# Editing a minibinder against a bacterial Rieske domain-containing protein

The target was a bacterial Rieske domain-containing protein.

Target sequence: MCVRFLFPNDTFEPATKFKVGYPADFAASNEGVVDKRYKTRGIWIVRTLDGFFVLSTVCTHLGCTPNWLETEKKFKCPCHGSGFYSSGINFEGPAPRPLERFKVSLAADGQLEIDKEKKYQQEKGQWNDPDSFLKMEYSV

Starting binder: DEEVYRKYYEYKDLQLYYEQKQVAAYEYYEENGEDPALYAVYQEYHEKKKYYYERMMYYRQKVYELKLAAQ

The predicted pose of the binder on its target:
Amino acid sequence: MCVRFLFPNDTFEPATKFKVGYPADFAASNEGVVDKRYKTRGIWIVRTLDGFFVLSTVCTHLGCTPNWLETEKKFKCPCHGSGFYSSGINFEGPAPRPLERFKVSLAADGQLEIDKEKKYQQEKGQWNDPDSFLKMEYSV
Amino acid sequence: DEEVYRKYYEYKDLQLYYEQKQVAAYEYYEENGEDPALYAVYQEYHEKKKYYYERMMYYRQKVYELKLAAQ
Repeated sequence: MCVRFLFPNDTFEPATKFKVGYPADFAASNEGVVDKRYKTRGIWIVRTLDGFFVLSTVCTHLGCTPNWLETEKKFKCPCHGSGFYSSGINFEGPAPRPLERFKVSLAADGQLEIDKEKKYQQEKGQWNDPDSFLKMEYSV
Repeated sequence: DEEVYRKYYEYKDLQLYYEQKQVAAYEYYEENGEDPALYAVYQEYHEKKKYYYERMMYYRQKVYELKLAAQ
């Protein structure tokens, strides 16, 4: 009984890899519209006019959870006052680097799929990886 | 307006230039014992990148508005 069979797995998605809905379910803007529905899964989904990227909710200072402030158009960490743009770029406070991105792709059924086991750090040039940004031009 | 497009691309190029410098500075910092003085170089490039990113985004919004007006 120690060997798990590889037959169909109809259980729930892994905590780290999951689908979040169709591209049309997400509003877009030039600076990026932050979707907060999956904050409890540790992510923010952001749609710009050029496509999607997915940010970690873990502040790069000491790991607190920032809040998205819609009126001010910034993430603000309550612990020590770190601020991040909707892009994830840090611009104030003690955070030493931008928020990390996770892998985002289109699943076979056309939904966005997030993989939190694939992480992309801007300060290491990793936001240039095509898996860190799902290109999808928004047409008005 | 051709000036809006020109400024957008000018600031985009500058932002990308300082991002490249920032990434190189971070790599050097990691490879050399995480010296605080080397971290300060990374921070300087980050501030320059941030400055040009903000200007680029201002003009990117203007480009978007011109495209909408032309439809």

Every structure and binding outcome here came from computation rather than experiment.

## 1. Y42F

We begin with Y42F, which was predicted to be strongly deleterious. In the parent, meaning the best design so far, this helix 2 tyrosine hydrogen-bonded to the backbone of target P96 and rested against target E123. Phenylalanine kept the ring without the hydroxyl, and the design had no reliable pose. That suggested the hydrogen bond mattered in the starting arrangement.

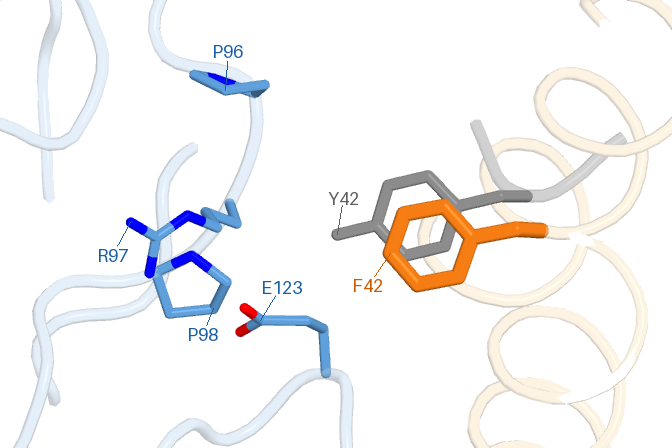
Y42F, with the old side chain in gray, the new one in orange, and target P96, R97, P98 and E123 in blue. In every panel, a dashed line is a polar contact in that particular model; a bond that most other predictions lack is treated as absent in the text.

## 2. K49Q/Y53W

With K49Q/Y53W, both on helix 2, computed binding went down sharply. Binder K49 had hydrogen-bonded to target Q122, while binder Y53 lay against target Y85 and I89. One edit removed a charge and shortened a side chain, and the other enlarged a ring. Either could have disturbed the fit, and no dependable pose emerged to tell us which.

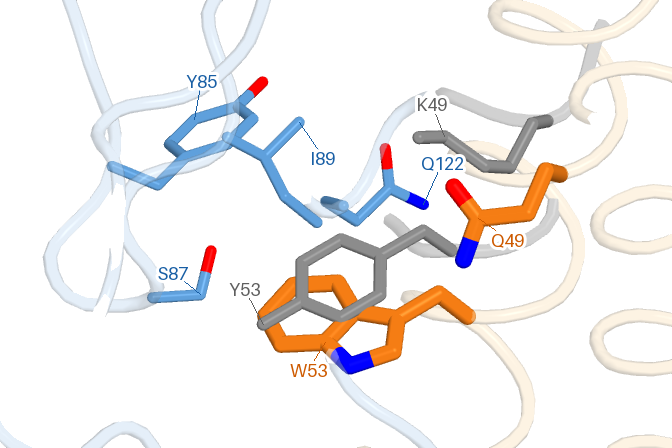
K49Q/Y53W beside target Y85, S87, I89 and Q122.

## 3. Y42E/L68V

The Y42E/L68V design was expected to be a weaker binder than the parent, and its placement was uncertain. Binder L68, near the end of helix 2, had made no lasting contact, so suspicion fell on position 42, though neither edit was isolated. Glutamate could not donate tyrosine's hydrogen bond to target P96, and would have brought negative charge near target E123.

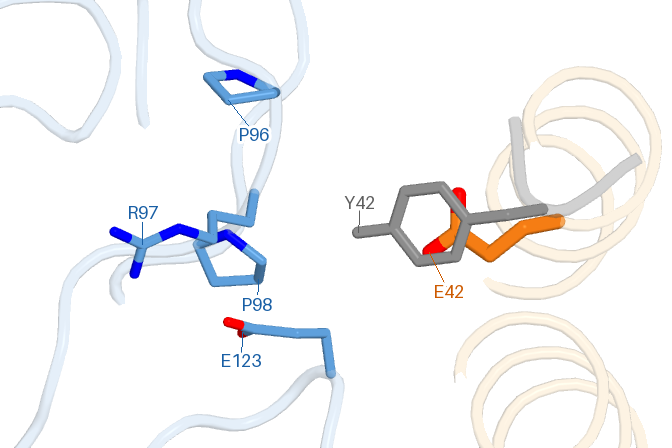
Y42E with target P96, R97, P98 and E123.

## 4. Q61E

Next came Q61E, late in helix 2, and it was predicted to be damaging. The parent's glutamine only grazed target N30. Glutamate kept roughly the same shape while exchanging a neutral amide for a negative charge. With so faint an original contact and no trustworthy new pose, the contacts did not explain the loss.

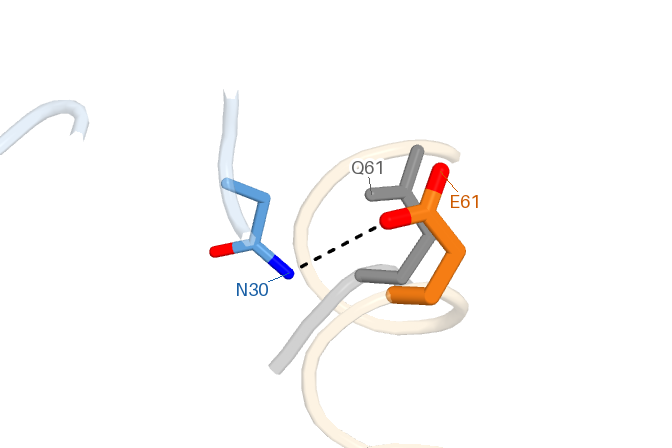
Q61E next to target N30.

## 5. Q61S

Computed binding went down with Q61S, and the binder's position was left unresolved. Serine is small and uncharged, so added charge could not account for both results at this site. Perhaps glutamine's long, neutral amide suited the surroundings of target N30, although the evidence for that was thin.

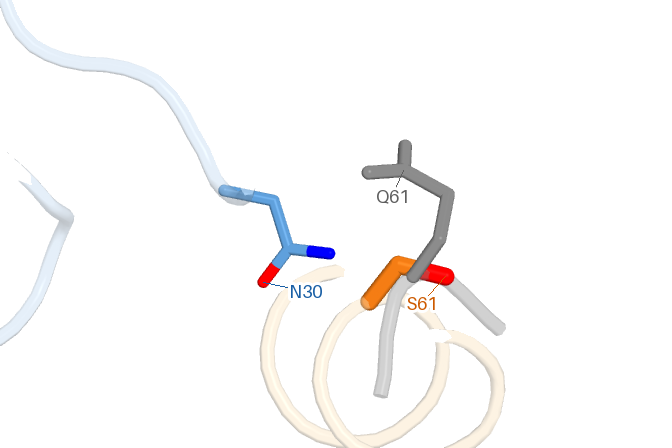
Q61S next to target N30.

## 6. Y42R

Back at binder position 42, Y42R was predicted to be deleterious. Arginine can donate hydrogen bonds and might have paired with target E123, yet no convincing pose appeared. A flexible, charged chain was apparently a poor substitute for a rigid ring presenting a hydroxyl to the backbone of target P96.

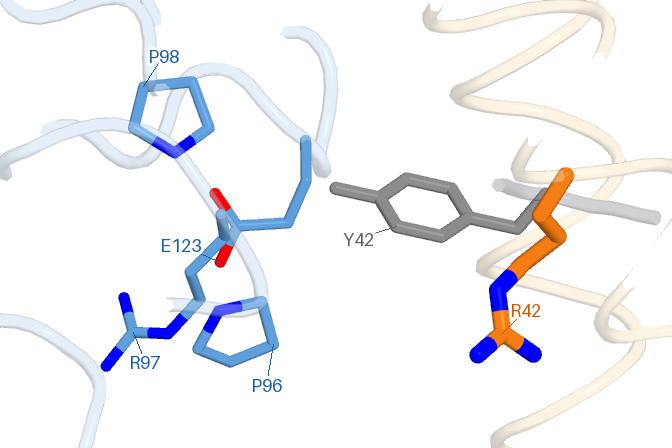
Y42R among target P96, R97, P98 and E123.

## 7. Y39Q/Q61H/Y64K

Three helix 2 edits, Y39Q/Q61H/Y64K, gave what was expected to be a much weaker binder. In the parent, Y39 hydrogen-bonded to the backbone of target P96, Q61 brushed target N30, and Y64 leaned on target L49. Aromatic rings thus vanished from both ends of the binding face, one replaced by a charge beside a hydrophobic leucine. The design could not be placed reliably, and no single edit could be blamed.

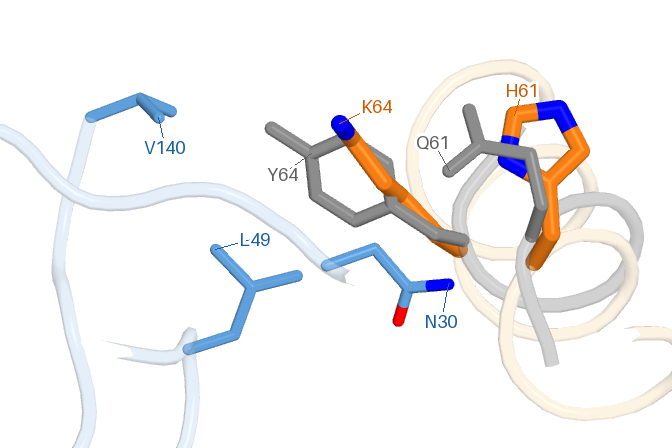
Q61H/Y64K with target N30, L49 and V140.

## 8. Y42H/K49H

The pair Y42H/K49H was predicted to be severely damaging. Histidine is shorter than either residue it replaced, so it may have failed to reach the backbone of target P96 from binder position 42, or target Q122 from position 49. Without a settled pose, both remained possibilities.

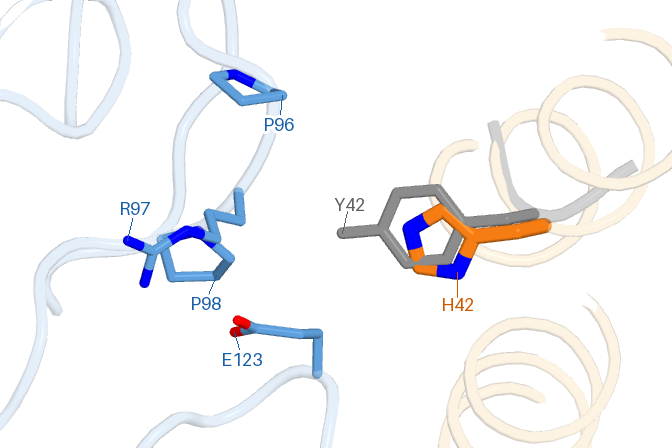
Y42H alongside target P96, R97, P98 and E123.

## 9. Y26L/K50E

For Y26L/K50E, one edit in each helix, computed binding went far down. Binder Y26 had packed against target E123 and K124, while binder K50 lay along target F91 and hydrogen-bonded to its backbone. Leucine offered less surface, and glutamate reversed a charge and removed a donor. Either might explain why the design found no clear placement.

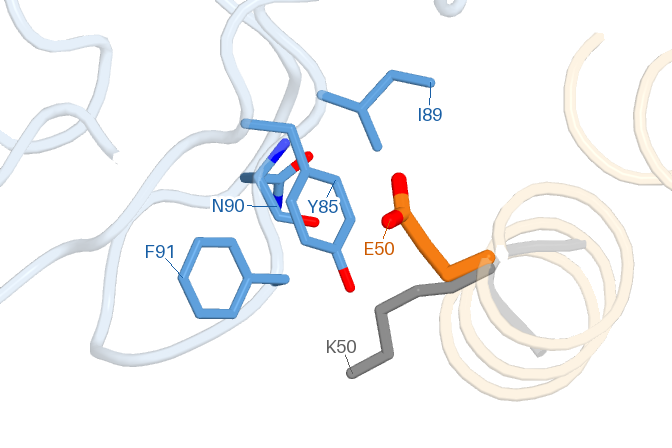
K50E laid onto the parent's pose, with target Y85, I89, N90 and F91.

## 10. K49T

On its own, K49T was predicted to be deleterious. Threonine was probably too short to reproduce lysine's hydrogen bond to target Q122, and its branched side chain is also less comfortable in a helix. The pose was too uncertain to check this. The starting sequence remained the parent.

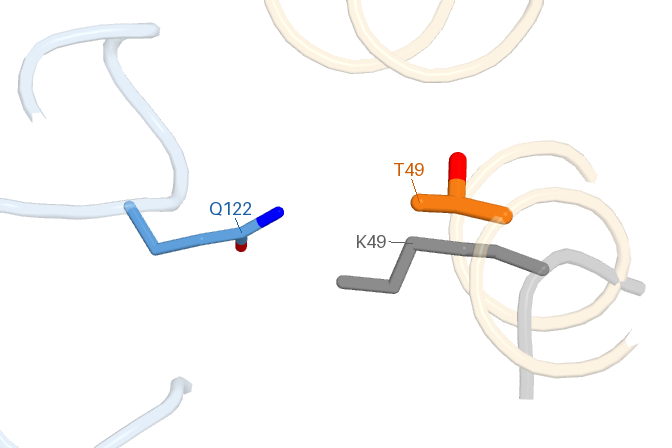
K49T near target Q122.

## 11. R60K

The helix 2 edit R60K was predicted to be beneficial. Arginine had formed a salt bridge with target D50, and had both packed against and hydrogen-bonded to target N30. Lysine kept the salt bridge and the packing but dropped the hydrogen bond. The contacts alone therefore did not explain the gain, although a slimmer positive group may have fitted more easily between these target loops. This design became the parent.

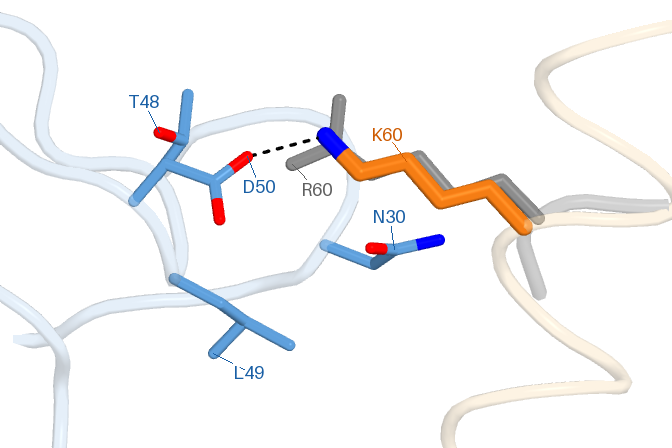
R60K with target N30, T48, L49 and D50.

## 12. E19Q/E30K/H46M

When E19Q/E30K/H46M was added, computed binding went up substantially. On helix 1, binder E19 had only skimmed target Q122 and N128, whereas Q19 hydrogen-bonded to target Q122 and packed against target P98. Binder E30 had formed a salt bridge with target K124, and K30 found no steady partner. On helix 2, M46 exchanged histidine's hydrogen bonds to target N90 for packing along target N90, F91 and E92.

The pose shifted too. Binder Q22 left target Q122 to hydrogen-bond with target N90 and the P96 backbone, and binder V23 moved from target K124 and G125 to E123. A neutral amide and a pliable nonpolar chain may have let the helices settle better against these loops, but the credit belonged to the set. All three edits were carried forward.

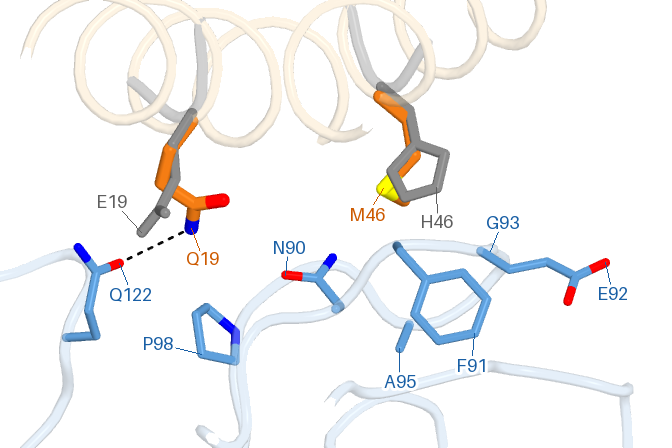
E19Q/H46M, with the old binder laid onto the new pose, beside target N90, F91, E92, P98 and Q122.

## 13. Y39K/M46S/K50Y

The Y39K/M46S/K50Y design was expected to be a far weaker binder than its new parent. Binder Y39 had by now only a glancing contact with target G93 and P94, but M46 covered target N90 through E92, and K50 lay against target F91. Serine would have given up much of that packing, while tyrosine might have crowded the same loop. No credible pose was available, and the three effects could not be separated.

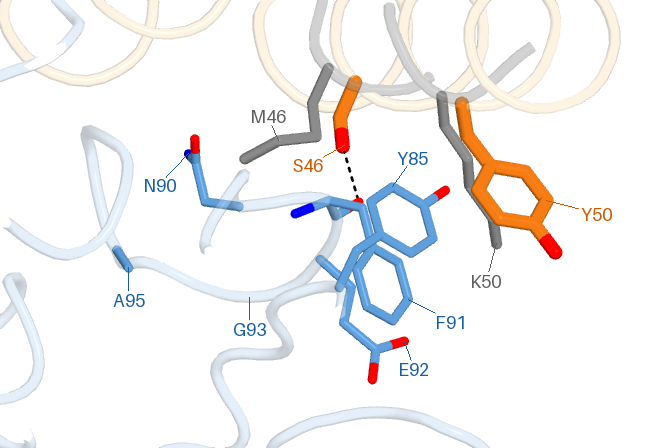
M46S/K50Y facing target Y85, N90, F91, E92, G93 and A95.

## 14. Q22M/Y53F/Y64I

Taken together, Q22M/Y53F/Y64I was predicted to be highly deleterious. Methionine could not replace the hydrogen bonds from binder Q22 to target N90 and the P96 backbone. Binder Y53 had packed against target Y85 and I89 and hydrogen-bonded to target S87, a bond unavailable to phenylalanine. Isoleucine reshaped the surface meeting target L49. Lost polar contacts were a plausible cause, though the pose was indeterminate and no edit was tested alone.

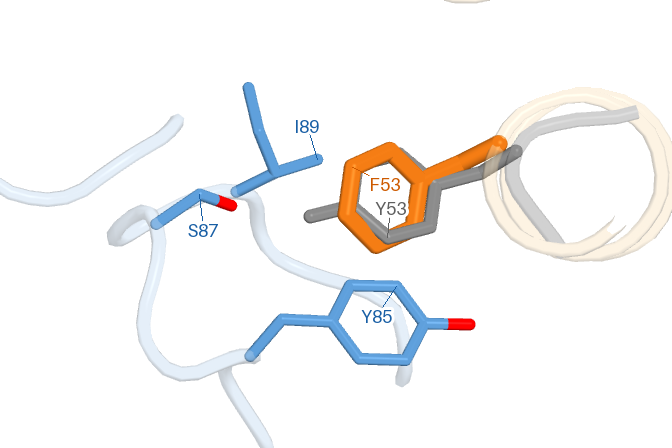
Y53F laid onto the parent's pose, with target Y85, S87 and I89.

## 15. Y42F/K49N

The combination Y42F/K49N was predicted to be advantageous. In the parent, Y42 packed against target G93 and P94 and hydrogen-bonded to the backbone of target P94 and A95. F42 instead sat against target P94 and P96, whose proline rings make good partners for an aromatic face. Binder K49 had contacted target I89 and hydrogen-bonded to target N90, while N49 scarcely reached either.

Helix 1 changed partners as well. Binder Q15 and L16 engaged target Q122, binder Q19 moved its hydrogen bond from target Q122 to N90, and binder Q22 lost its bonds to target N90 and P96. Recall that Y42F alone had been strongly deleterious in the first prediction. The shifted pose, the accompanying K49N, or both may have made the hydroxyl dispensable. This design became the parent.

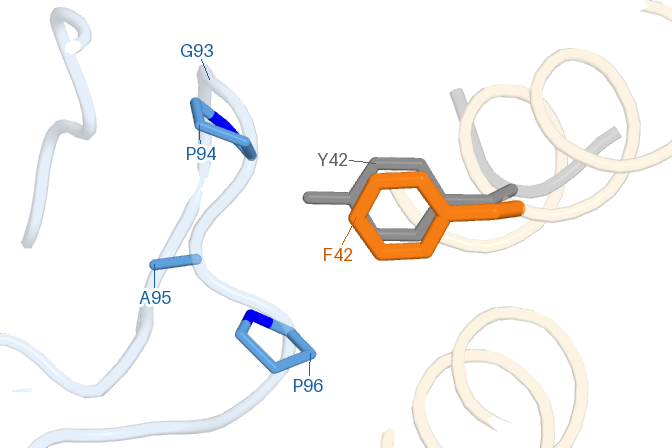
Y42F against target G93, P94, A95 and P96.

## 16. E54R

With E54R, in the middle of helix 2, computed binding went down. Glutamate had hydrogen-bonded to Y85 on a target strand, whereas arginine hardly touched that residue. A carboxylate readily accepts a hydrogen bond from a tyrosine hydroxyl, and the longer, positive side chain presumably could not fill that role. The parent was kept.

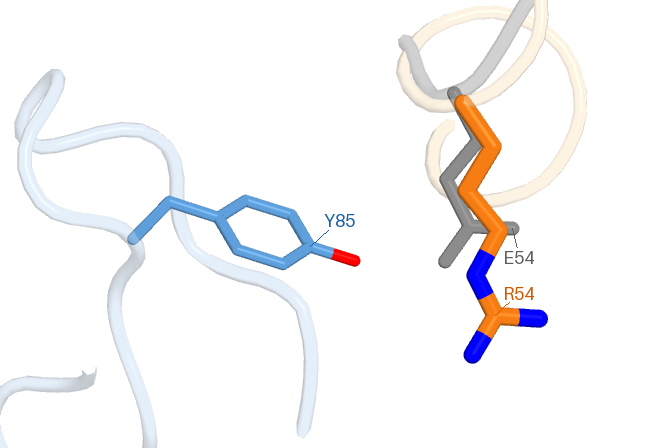
E54R beside target Y85.

## The resulting binder

The best design overall was design 15, carrying E19Q/E30K/Y42F/H46M/K49N/R60K. It was expected to be a much stronger binder than the start, and its interface was modelled with confidence.

Final sequence: DEEVYRKYYEYKDLQLYYQQKQVAAYEYYKENGEDPALYAVFQEYMEKNKYYYERMMYYKQKVYELKLAAQ

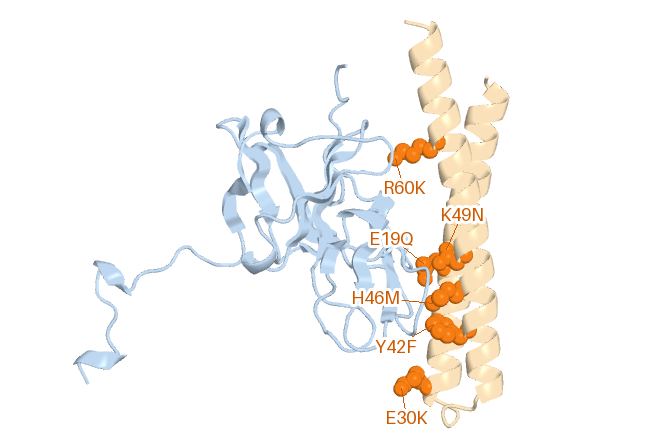
The whole final complex, with the target in pale blue, the binder in pale orange, and side chains that differ from the start as orange spheres.

## What this target wanted

At the centre, the predictions favored packing along the target loop from N90 to P98. Binder F42 and Y26 set aromatic rings against its prolines, while the long chains of binder M46 and K50 covered target F91. Helix 1 supplied neutral amides: binder Q15, Q19 and Q20 hydrogen-bonded to target Q122, N90 and the E123 backbone, respectively, with binder L16 and V23 packing nearby.

Farther along helix 2, the favored design held a tyrosine at 53 for target Y85, S87 and I89, and an acceptor at 54 for target Y85. Binder M57 met target E31, and binder Y64 met target L49. Near target N30, single edits supported lysine over arginine at binder position 60, and glutamine over glutamate or serine at 61.

The predictions argued against arginine at binder position 54 and, in the starting design, against replacing Y42 or putting threonine at 49. Shrinking binder M46 or replacing K50, Y53 or Y64 also looked unfavorable, though only in combined edits. Positions 42 and 49 appeared to depend on context: after the pose had shifted, the predictions favored phenylalanine and asparagine there together.